# A minibinder for 2-amino-4-hydroxy-6-hydroxymethyldihydropteridine pyrophosphokinase

The target is a bacterial 2-amino-4-hydroxy-6-hydroxymethyldihydropteridine pyrophosphokinase.

Target sequence: MKYFLSLGSNVNAKENLDFAQKELKKILANVKSSSIYKTKAEGFNGDDFLNSVISGECNDSFDELNNKLKSLENAAARDRNAPKFSSRTLDIDIVLQIDEDDDILFESDEIQKYSFVSIPLKEII

Starting binder sequence: RPLSPRTQRILRTLDILDEFSREAERLGVSRRDLREVIAEVGPINDAGRDRALELIREAARRAAQ

Structure prediction before any mutation:
Amino acid sequence: MKYFLSLGSNVNAKENLDFAQKELKKILANVKSSSIYKTKAEGFNGDDFLNSVISGECNDSFDELNNKLKSLENAAARDRNAPKFSSRTLDIDIVLQIDEDDDILFESDEIQKYSFVSIPLKEII
Amino acid sequence: RPLSPRTQRILRTLDILDEFSREAERLGVSRRDLREVIAEVGPINDAGRDRALELIREAARRAAQ
């Protein structure tokens, strides 16, 4: 299976994206990473967002990989002593899943909805 | 090597979304307003492209008033 993952953070964002990339290389083979894009926060009185897309291959199902991604998100919050209510320390979402026959098994509506997903995805797809 | 039809569709969708982002930037339409236009149009493909560009331009005209 080939997966494309959208990464986002607005709290220690560079460190959290670097942490995510490092951990994802342990889970996925043939990892490709987009550039990191900076966007102004629209609905937050917070720091700007950093966003990227990472692709890679593994044999995990959607749910198996998603469980691992949730563990990485939780690890990022714990490691930095982030406030318990912080929801934006590190977000990692599956946006595209492609099987070995090049068939799309999952396509997130976030691709079309958010430029912070579509722009980095276009870079590495 | 030919890409699968589904991969070709995704690549075309990404090209169209890039066009919308460029038009919105040119006209000063915010990322929020662009998201609302895209949500109204539904699936992004060649059939919906012209309507979406028209809605982006209409959003720019409303913001200028």

All structures and outcomes here are computed predictions, not experimental measurements.

## Mutant 1: p.Thr7Met

For p.Thr7Met, predicted binding to the target is higher than for the starting binder. Thr7, in the binder's first helix, hydrogen-bonds to target Asp102. Methionine gives up that bond and lies against Ile98 on a target strand, while binder Leu17 gains contact with target Ser118. A flexible nonpolar chain probably gains more by covering isoleucine than the hydroxyl does by bonding. This mutant becomes the template, the best design so far, on which further replacements are made.

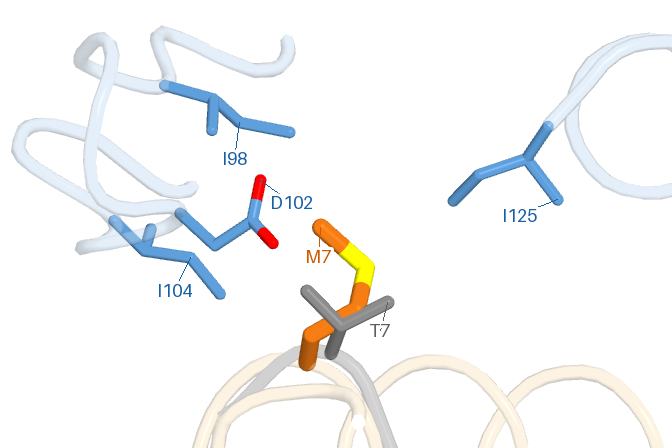
Close-up of p.Thr7Met, with the old side chain in gray, the new one in orange, and target Ile98, Asp102, Ile104 and Ile125 in blue. These views use one predicted model apiece and draw its polar contacts as dashes; the description keeps to bonds found in a majority of the models.

## Mutant 2: p.Ile10Trp/p.Leu11Val/p.Leu14His/p.Arg31Val

Next to the template, this mutant is predicted to bind far worse. In the template, binder Ile10, Leu11 and Leu14 cover a largely nonpolar target patch that includes Leu96, Ile104, Leu121 and Ile125, while binder Arg31 hydrogen-bonds to the backbone of target Lys40. The mutant cannot be placed reliably. Bulky tryptophan and polar histidine may suit the patch poorly, but no single replacement can be blamed. The template stays.

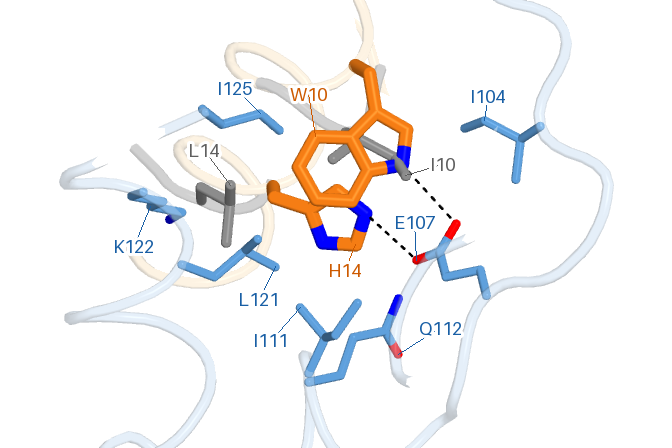
Close-up of p.Ile10Trp/p.Leu14His with target Ile104, Glu107, Leu121, Lys122 and Ile125.

## Mutant 3: p.Leu17Ala/p.Arg31Glu

All told, the p.Leu17Ala/p.Arg31Glu mutant is expected to bind more strongly. Binder Leu17 rests on target Gln112 and Ser118, whereas alanine only grazes Ser118. In the binder's second helix, position 31 leaves target Thr39 and Lys40 to hydrogen-bond with Ser115. Target Gln112 gains binder Thr13 as a neighbor and loses Ile38 and Gly42. Less crowding, the new bond or both could explain the gain. Both replacements are carried forward.

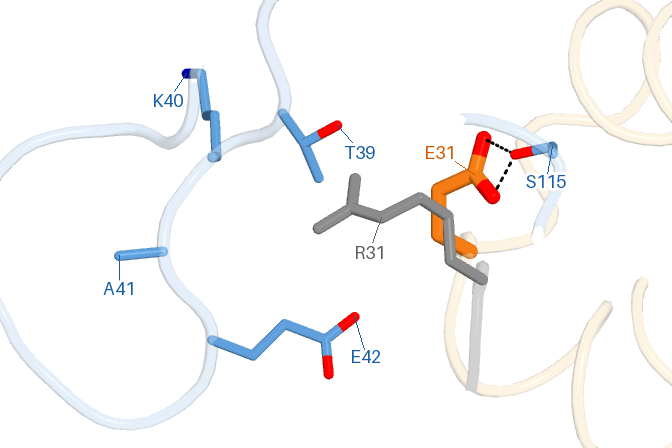
Close-up of p.Arg31Glu with target Thr39, Lys40, Glu42 and Ser115.

## Mutant 4: p.Ser4Asp/p.Arg6Pro/p.Glu31Lys/p.Ile44His

The predicted consequence of these replacements is greatly weakened binding. In the template, binder Ser4, Arg6, Glu31 and Ile44 hydrogen-bond with target Asp102, Ile104, Ser115 and Gln112 respectively, mostly through backbone groups. With no trustworthy model of the mutant complex, causes are conjecture: aspartate may repel target Asp102, proline may disturb the first helix, and lysine cannot accept a hydrogen bond as glutamate does. None is kept.

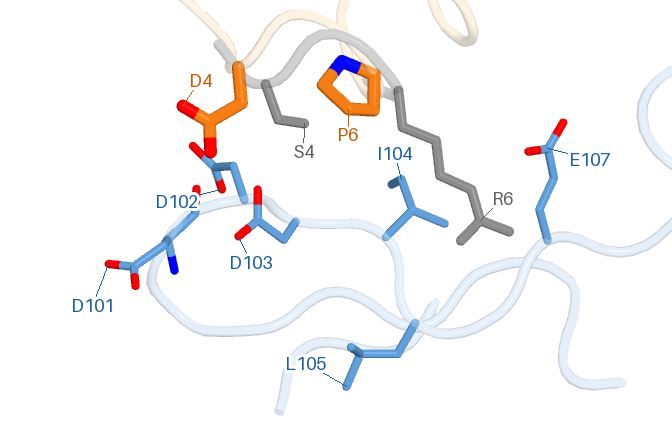
Close-up of p.Ser4Asp/p.Arg6Pro, laid onto the template's pose, with target Asp101, Asp102, Asp103 and Ile104.

## Mutant 5: p.Ala17Gln

For p.Ala17Gln, computed binding is much lower. Where alanine hardly reaches the target, glutamine presses on target Gln112 and Ser118 and hydrogen-bonds to the backbone of Ile111 and Gln112. Binder Thr13, however, loses its contact with Gln112. Added contacts need not mean a better design: fitting a long polar chain here probably costs more in crowding and lost hydration than its bonds repay. Ala17 stays.

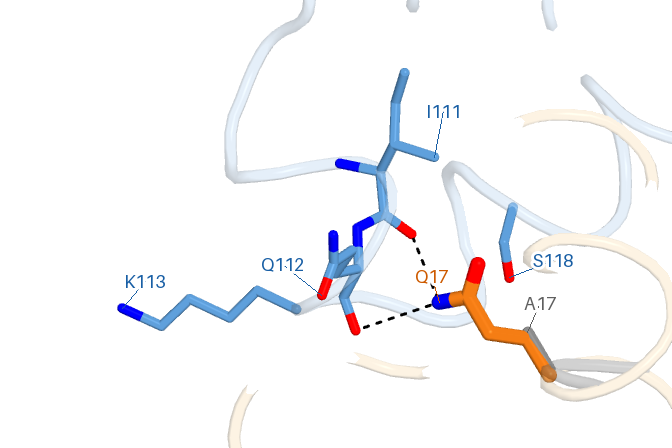
Close-up of p.Ala17Gln with target Ile111, Gln112, Lys113 and Ser118.

## Mutant 6: p.Leu14Gln/p.Pro43Ala

Compared with the template, p.Leu14Gln/p.Pro43Ala is predicted to bind far worse. Binder Leu14 nestles among target Ser118, Leu121, Lys122 and Ile125, while Pro43, in a binder loop, only brushes target Gln112. No dependable pose emerges for the mutant. A polar amide in leucine's largely nonpolar seat is the likelier cause, although losing proline could also loosen the loop. The template is unchanged.

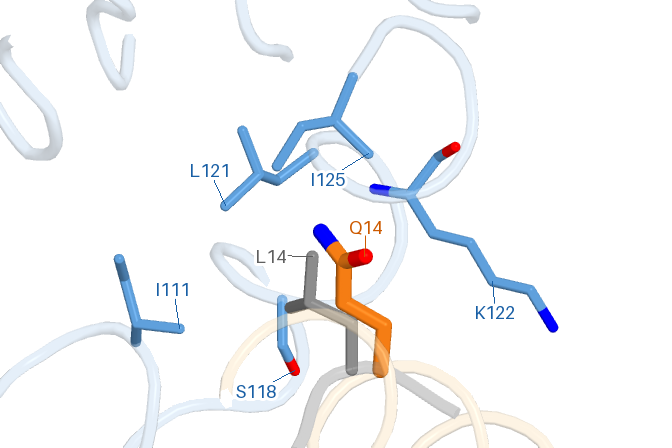
Close-up of p.Leu14Gln with target Ser118, Leu121, Lys122 and Ile125.

## Mutant 7: p.Ile10Tyr

Overall, the p.Ile10Tyr mutant is modelled as binding much more weakly. Tyrosine keeps isoleucine's contacts with target Ile104 and Glu107, adds Leu96 and Ile125, and hydrogen-bonds to Glu107. But the binder shifts: its Arg6 and Thr13 come away from target Ile104 and Gln112, hydrogen bonds near its N-terminus rearrange, and its Arg1 approaches the like-charged target Lys32. The ring seems to fit only by displacing the binder, and it is not kept.

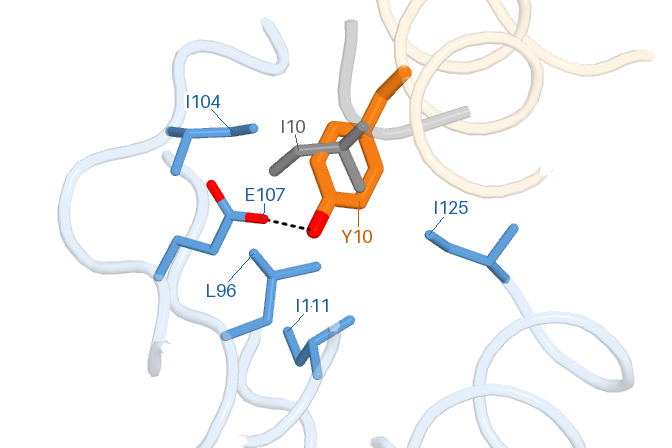
Close-up of p.Ile10Tyr with target Leu96, Ile104, Glu107 and Ile125.

## Mutant 8: p.Arg35Ala/p.Ile44Asn

The computed consequence of p.Arg35Ala/p.Ile44Asn is sharply weakened binding. Binder Arg35 forms a salt bridge with target Glu42 and leans on Tyr114, and alanine does neither. In the binder's loop, Asn44 loses the backbone hydrogen bond and most of the packing that Ile44 makes with target Gln112. Either replacement could be responsible, and a new contact between binder Arg32 and target Glu42 evidently does not compensate. Both are dropped.

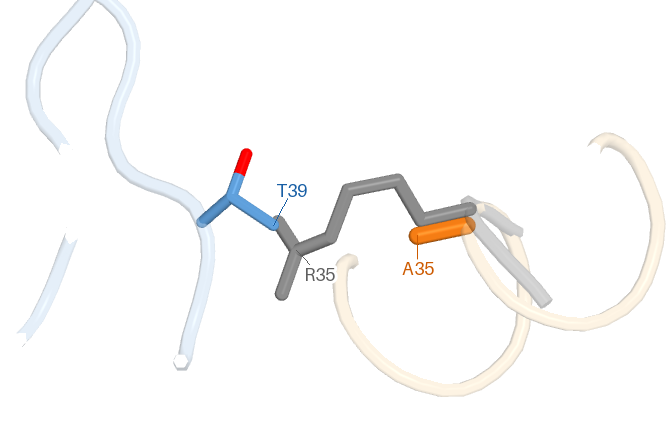
Close-up of p.Arg35Ala, with the old binder laid onto the new pose, showing target Thr39.

## Mutant 9: p.Ile10Leu

For p.Ile10Leu, predicted binding is higher. Leucine retains target Ile104, leaves Glu107, and reaches Leu96, Ile111 and Ile125, although binder Ser4 loses its bond to the backbone of target Asp102. Leucine matches isoleucine in size but branches farther from the backbone, which probably fits this hydrophobic patch better and also favors a helix. Leu10 joins the template.

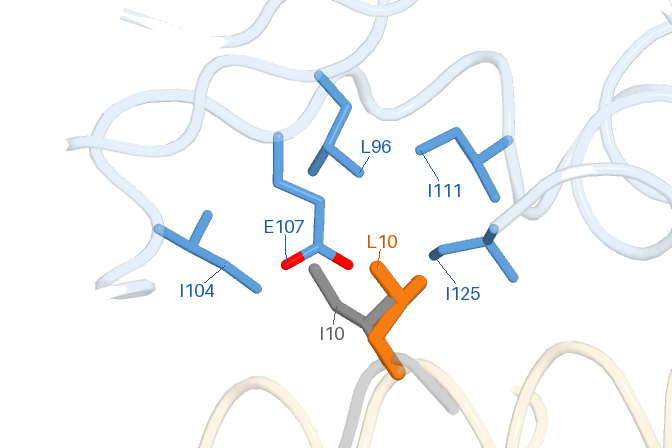
Close-up of p.Ile10Leu with target Leu96, Ile104, Glu107, Ile111 and Ile125.

## Mutant 10: p.Arg6His/p.Asp18Ala/p.Arg35Gln/p.Gly42Met

Next to the template, this mutant is expected to bind better. Binder His6 stays against target Ile104 but lacks arginine's bond to that residue's backbone and its salt bridge with Glu107. Binder Ala18 touches target Lys122, giving up aspartate's salt bridge there and its contact with Ile119. Binder Gln35 still rests on target Tyr114. In the binder's loop, Met42 covers target Gln112 and Lys113, where glycine offers almost nothing. That packing may outweigh the lost charge pairs, but its effect is not isolated. All four replacements are carried forward.

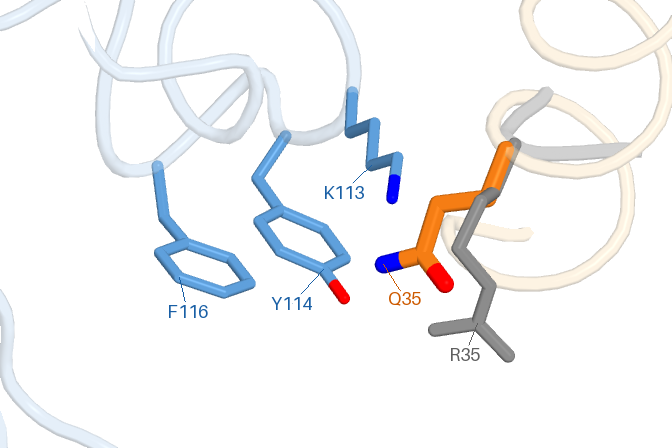
Close-up of p.Arg35Gln with target Lys113, Tyr114 and Phe116.

## Mutant 11: p.Ala18Val

All told, p.Ala18Val is predicted to make little difference to binding. Valine keeps alanine's contact with target Lys122 and adds Ile119, while binder Met42 reaches target Asp109. The extra contacts bring no clear benefit, suggesting that either small nonpolar side chain serves here. The template retains Ala18.

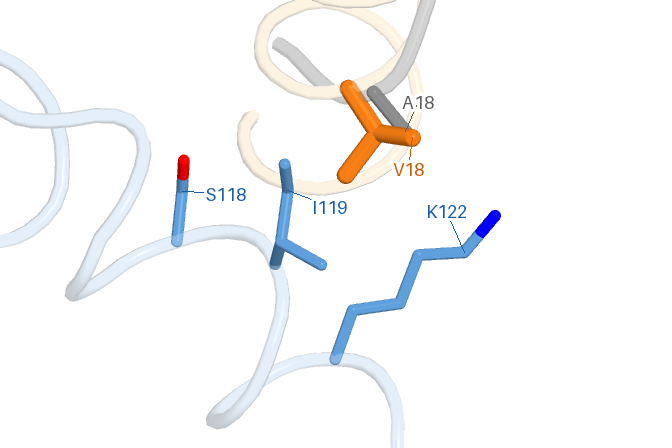
Close-up of p.Ala18Val with target Ser118, Ile119 and Lys122.

## Mutant 12: p.Ser21Phe/p.Ile44Thr

The modelled result of p.Ser21Phe/p.Ile44Thr is greatly weakened binding. Ser21, in the binder's first helix, touches target Ile119, whereas phenylalanine spreads along target Gln112 to Ser115. Binder Glu31 loses its bonds to target Ser115 and binder Gln35 leaves Tyr114, though binder Ile38 gains target Lys113. Binder Thr44 still meets target Gln112, but without the backbone hydrogen bond. The ring may wedge the second helix away, and the loop replacement may also contribute. Neither is kept.

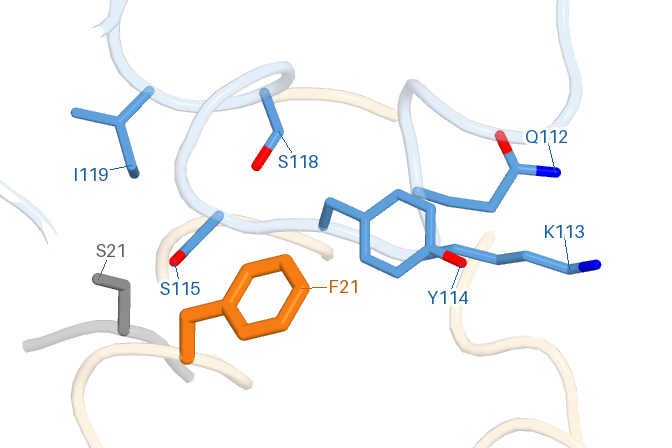
Close-up of p.Ser21Phe with target Gln112, Lys113, Tyr114, Ser115 and Ile119.

## Mutant 13: p.Gln35Glu/p.Ala63Arg

For p.Gln35Glu/p.Ala63Arg, predicted binding is about steady. Glutamate lies against target Tyr114 as glutamine does, and position 63, in the binder's third helix, has no lasting target contact before or after. Binder Glu31 loses its bond to the backbone of target Ser115. Packing seems to matter more than charge at position 35. The template stays.

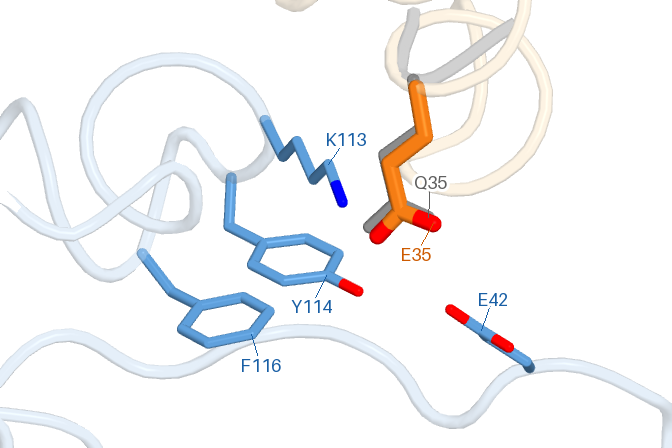
Close-up of p.Gln35Glu with target Glu42, Lys113, Tyr114 and Phe116.

## Mutant 14: p.Pro2His/p.Asp15Trp/p.Gln35Tyr/p.Ile44Glu

Set beside the template, this mutant is computed to bind far worse. Binder Pro2 has no stable target partner, but Asp15 forms a salt bridge with target Lys122, and binder Gln35 and Ile44 meet target Tyr114 and Gln112. The mutant's placement is too uncertain to interpret. Removing the charge pair, adding large rings or putting a charge in the loop could each hurt. None is carried forward.

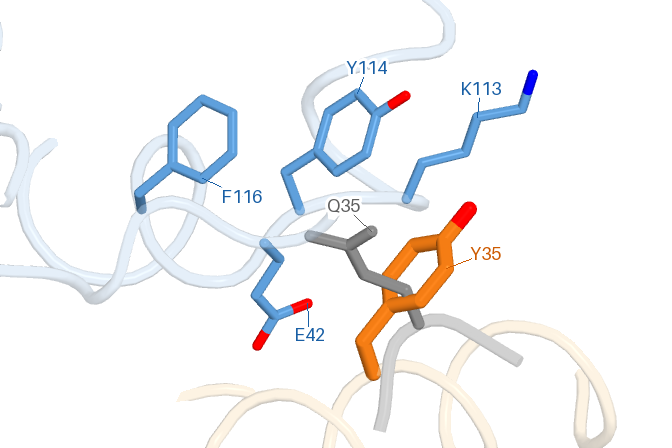
Close-up of p.Gln35Tyr with target Glu42, Lys113, Tyr114 and Phe116.

## Mutant 15: p.Met7Phe/p.Leu14Ser

Taken together, p.Met7Phe/p.Leu14Ser gives much weaker predicted binding. In the template, binder Met7 touches target Ile98 and binder Leu14 fills the space by target Leu121 and Ile125. The mutant has no convincing pose. Small, polar serine would probably leave that space unfilled, though a rigid ring at position 7 may also fit poorly. Both are discarded.

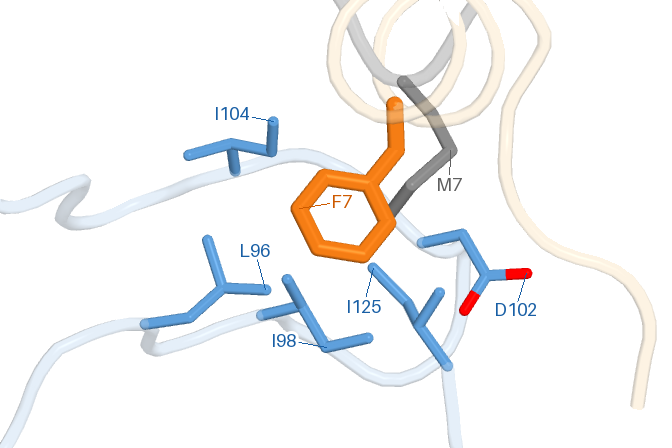
Close-up of p.Met7Phe, laid onto the template's pose, with target Leu96, Ile98, Ile104 and Ile125.

## Mutant 16: p.Leu10Phe/p.Leu14Tyr/p.Asp15Arg/p.Leu34Phe

The expected consequence of these replacements is severely weakened binding. Aromatic rings replace both binder Leu10 and Leu14, which flank target Ile125, and arginine reverses the charge that pairs with target Lys122. Binder Leu34 only skims target Ser115. Crowding and repulsion are plausible, but the mutant complex is too uncertain to show either. The template is unchanged.

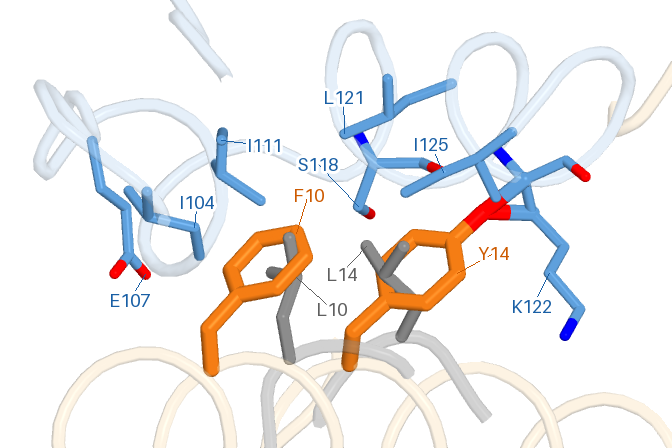
Close-up of p.Leu10Phe/p.Leu14Tyr with target Ile104, Ile111, Leu121, Lys122 and Ile125.

## Mutant 17: p.Ala17Thr/p.Ala18Glu

For p.Ala17Thr/p.Ala18Glu, predicted binding is lower. Binder Thr17 grazes target Gln112 as well as Ser118. Binder Glu18 adds a salt bridge with target Lys122 and contact with Ile119, which binder Ser21 no longer touches. These contacts do not clearly explain the decline, though it fits a preference for a very small residue at position 17. Both alanines stay.

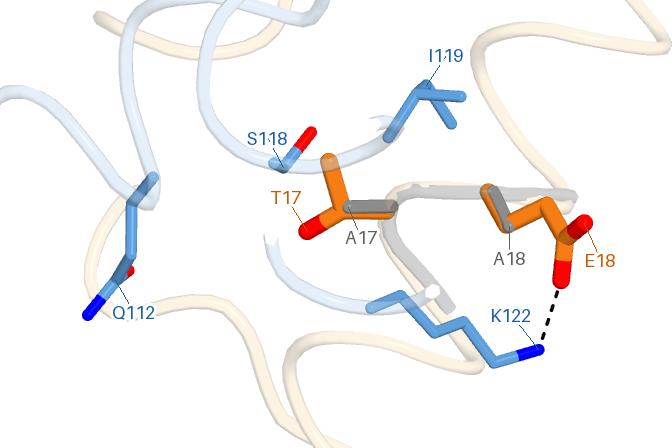
Close-up of p.Ala17Thr/p.Ala18Glu with target Gln112, Ser118, Ile119 and Lys122.

## The final design

Mutant 10 ranks best in the series, with a confidently modelled interface and far better predicted binding than the starting binder. It carries p.Arg6His/p.Thr7Met/p.Ile10Leu/p.Leu17Ala/p.Asp18Ala/p.Arg31Glu/p.Arg35Gln/p.Gly42Met.

Final sequence: RPLSPHMQRLLRTLDIAAEFSREAERLGVSERDLQEVIAEVMPINDAGRDRALELIREAARRAAQ

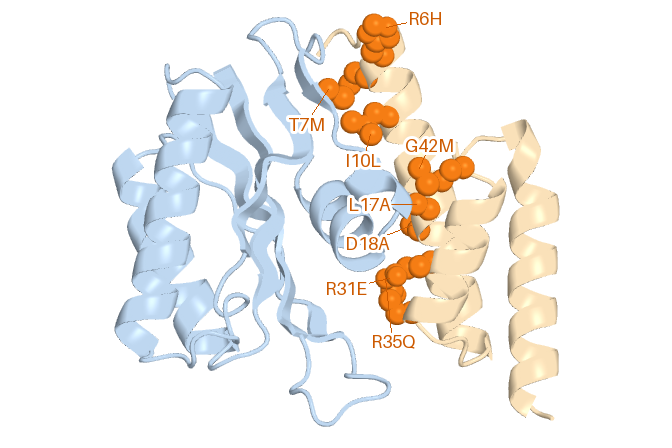
The whole final complex, with the target in pale blue, the binder in pale orange, and side chains that differ from the start as orange spheres.

## What this target wants from a binder

The predictions favor nonpolar, nonaromatic side chains along the binder's first helix: Met7, Leu10, Leu11 and Leu14 cover target Leu96, Ile98, Ile104, Leu121 and Ile125. Single replacements support Met7 and Leu10. Every mutant lacking Leu14 fares far worse, although each carries other replacements too. Farther along, the favored pattern is alanine at 17, alanine or valine at 18, and serine at 21, with binder Asp15 paired to target Lys122.

In the second helix, the preferred designs have Glu31 hydrogen-bonding to target Ser115, and glutamine or glutamate at 35 against target Tyr114. In the following loop, nonpolar Met42 and Ile44 lie on target Gln112, with Ile44 adding a backbone hydrogen bond. These preferences come from combined replacements and are less certain.

The predictions argue against an aromatic ring at binder position 10 and a long polar chain at 17. More tentatively, they discourage polar or aromatic residues at 14, bulk at 21 and polar residues at 44. An extra hydrogen bond or salt bridge is no guarantee of better predicted binding, especially when neighboring contacts are lost along the way.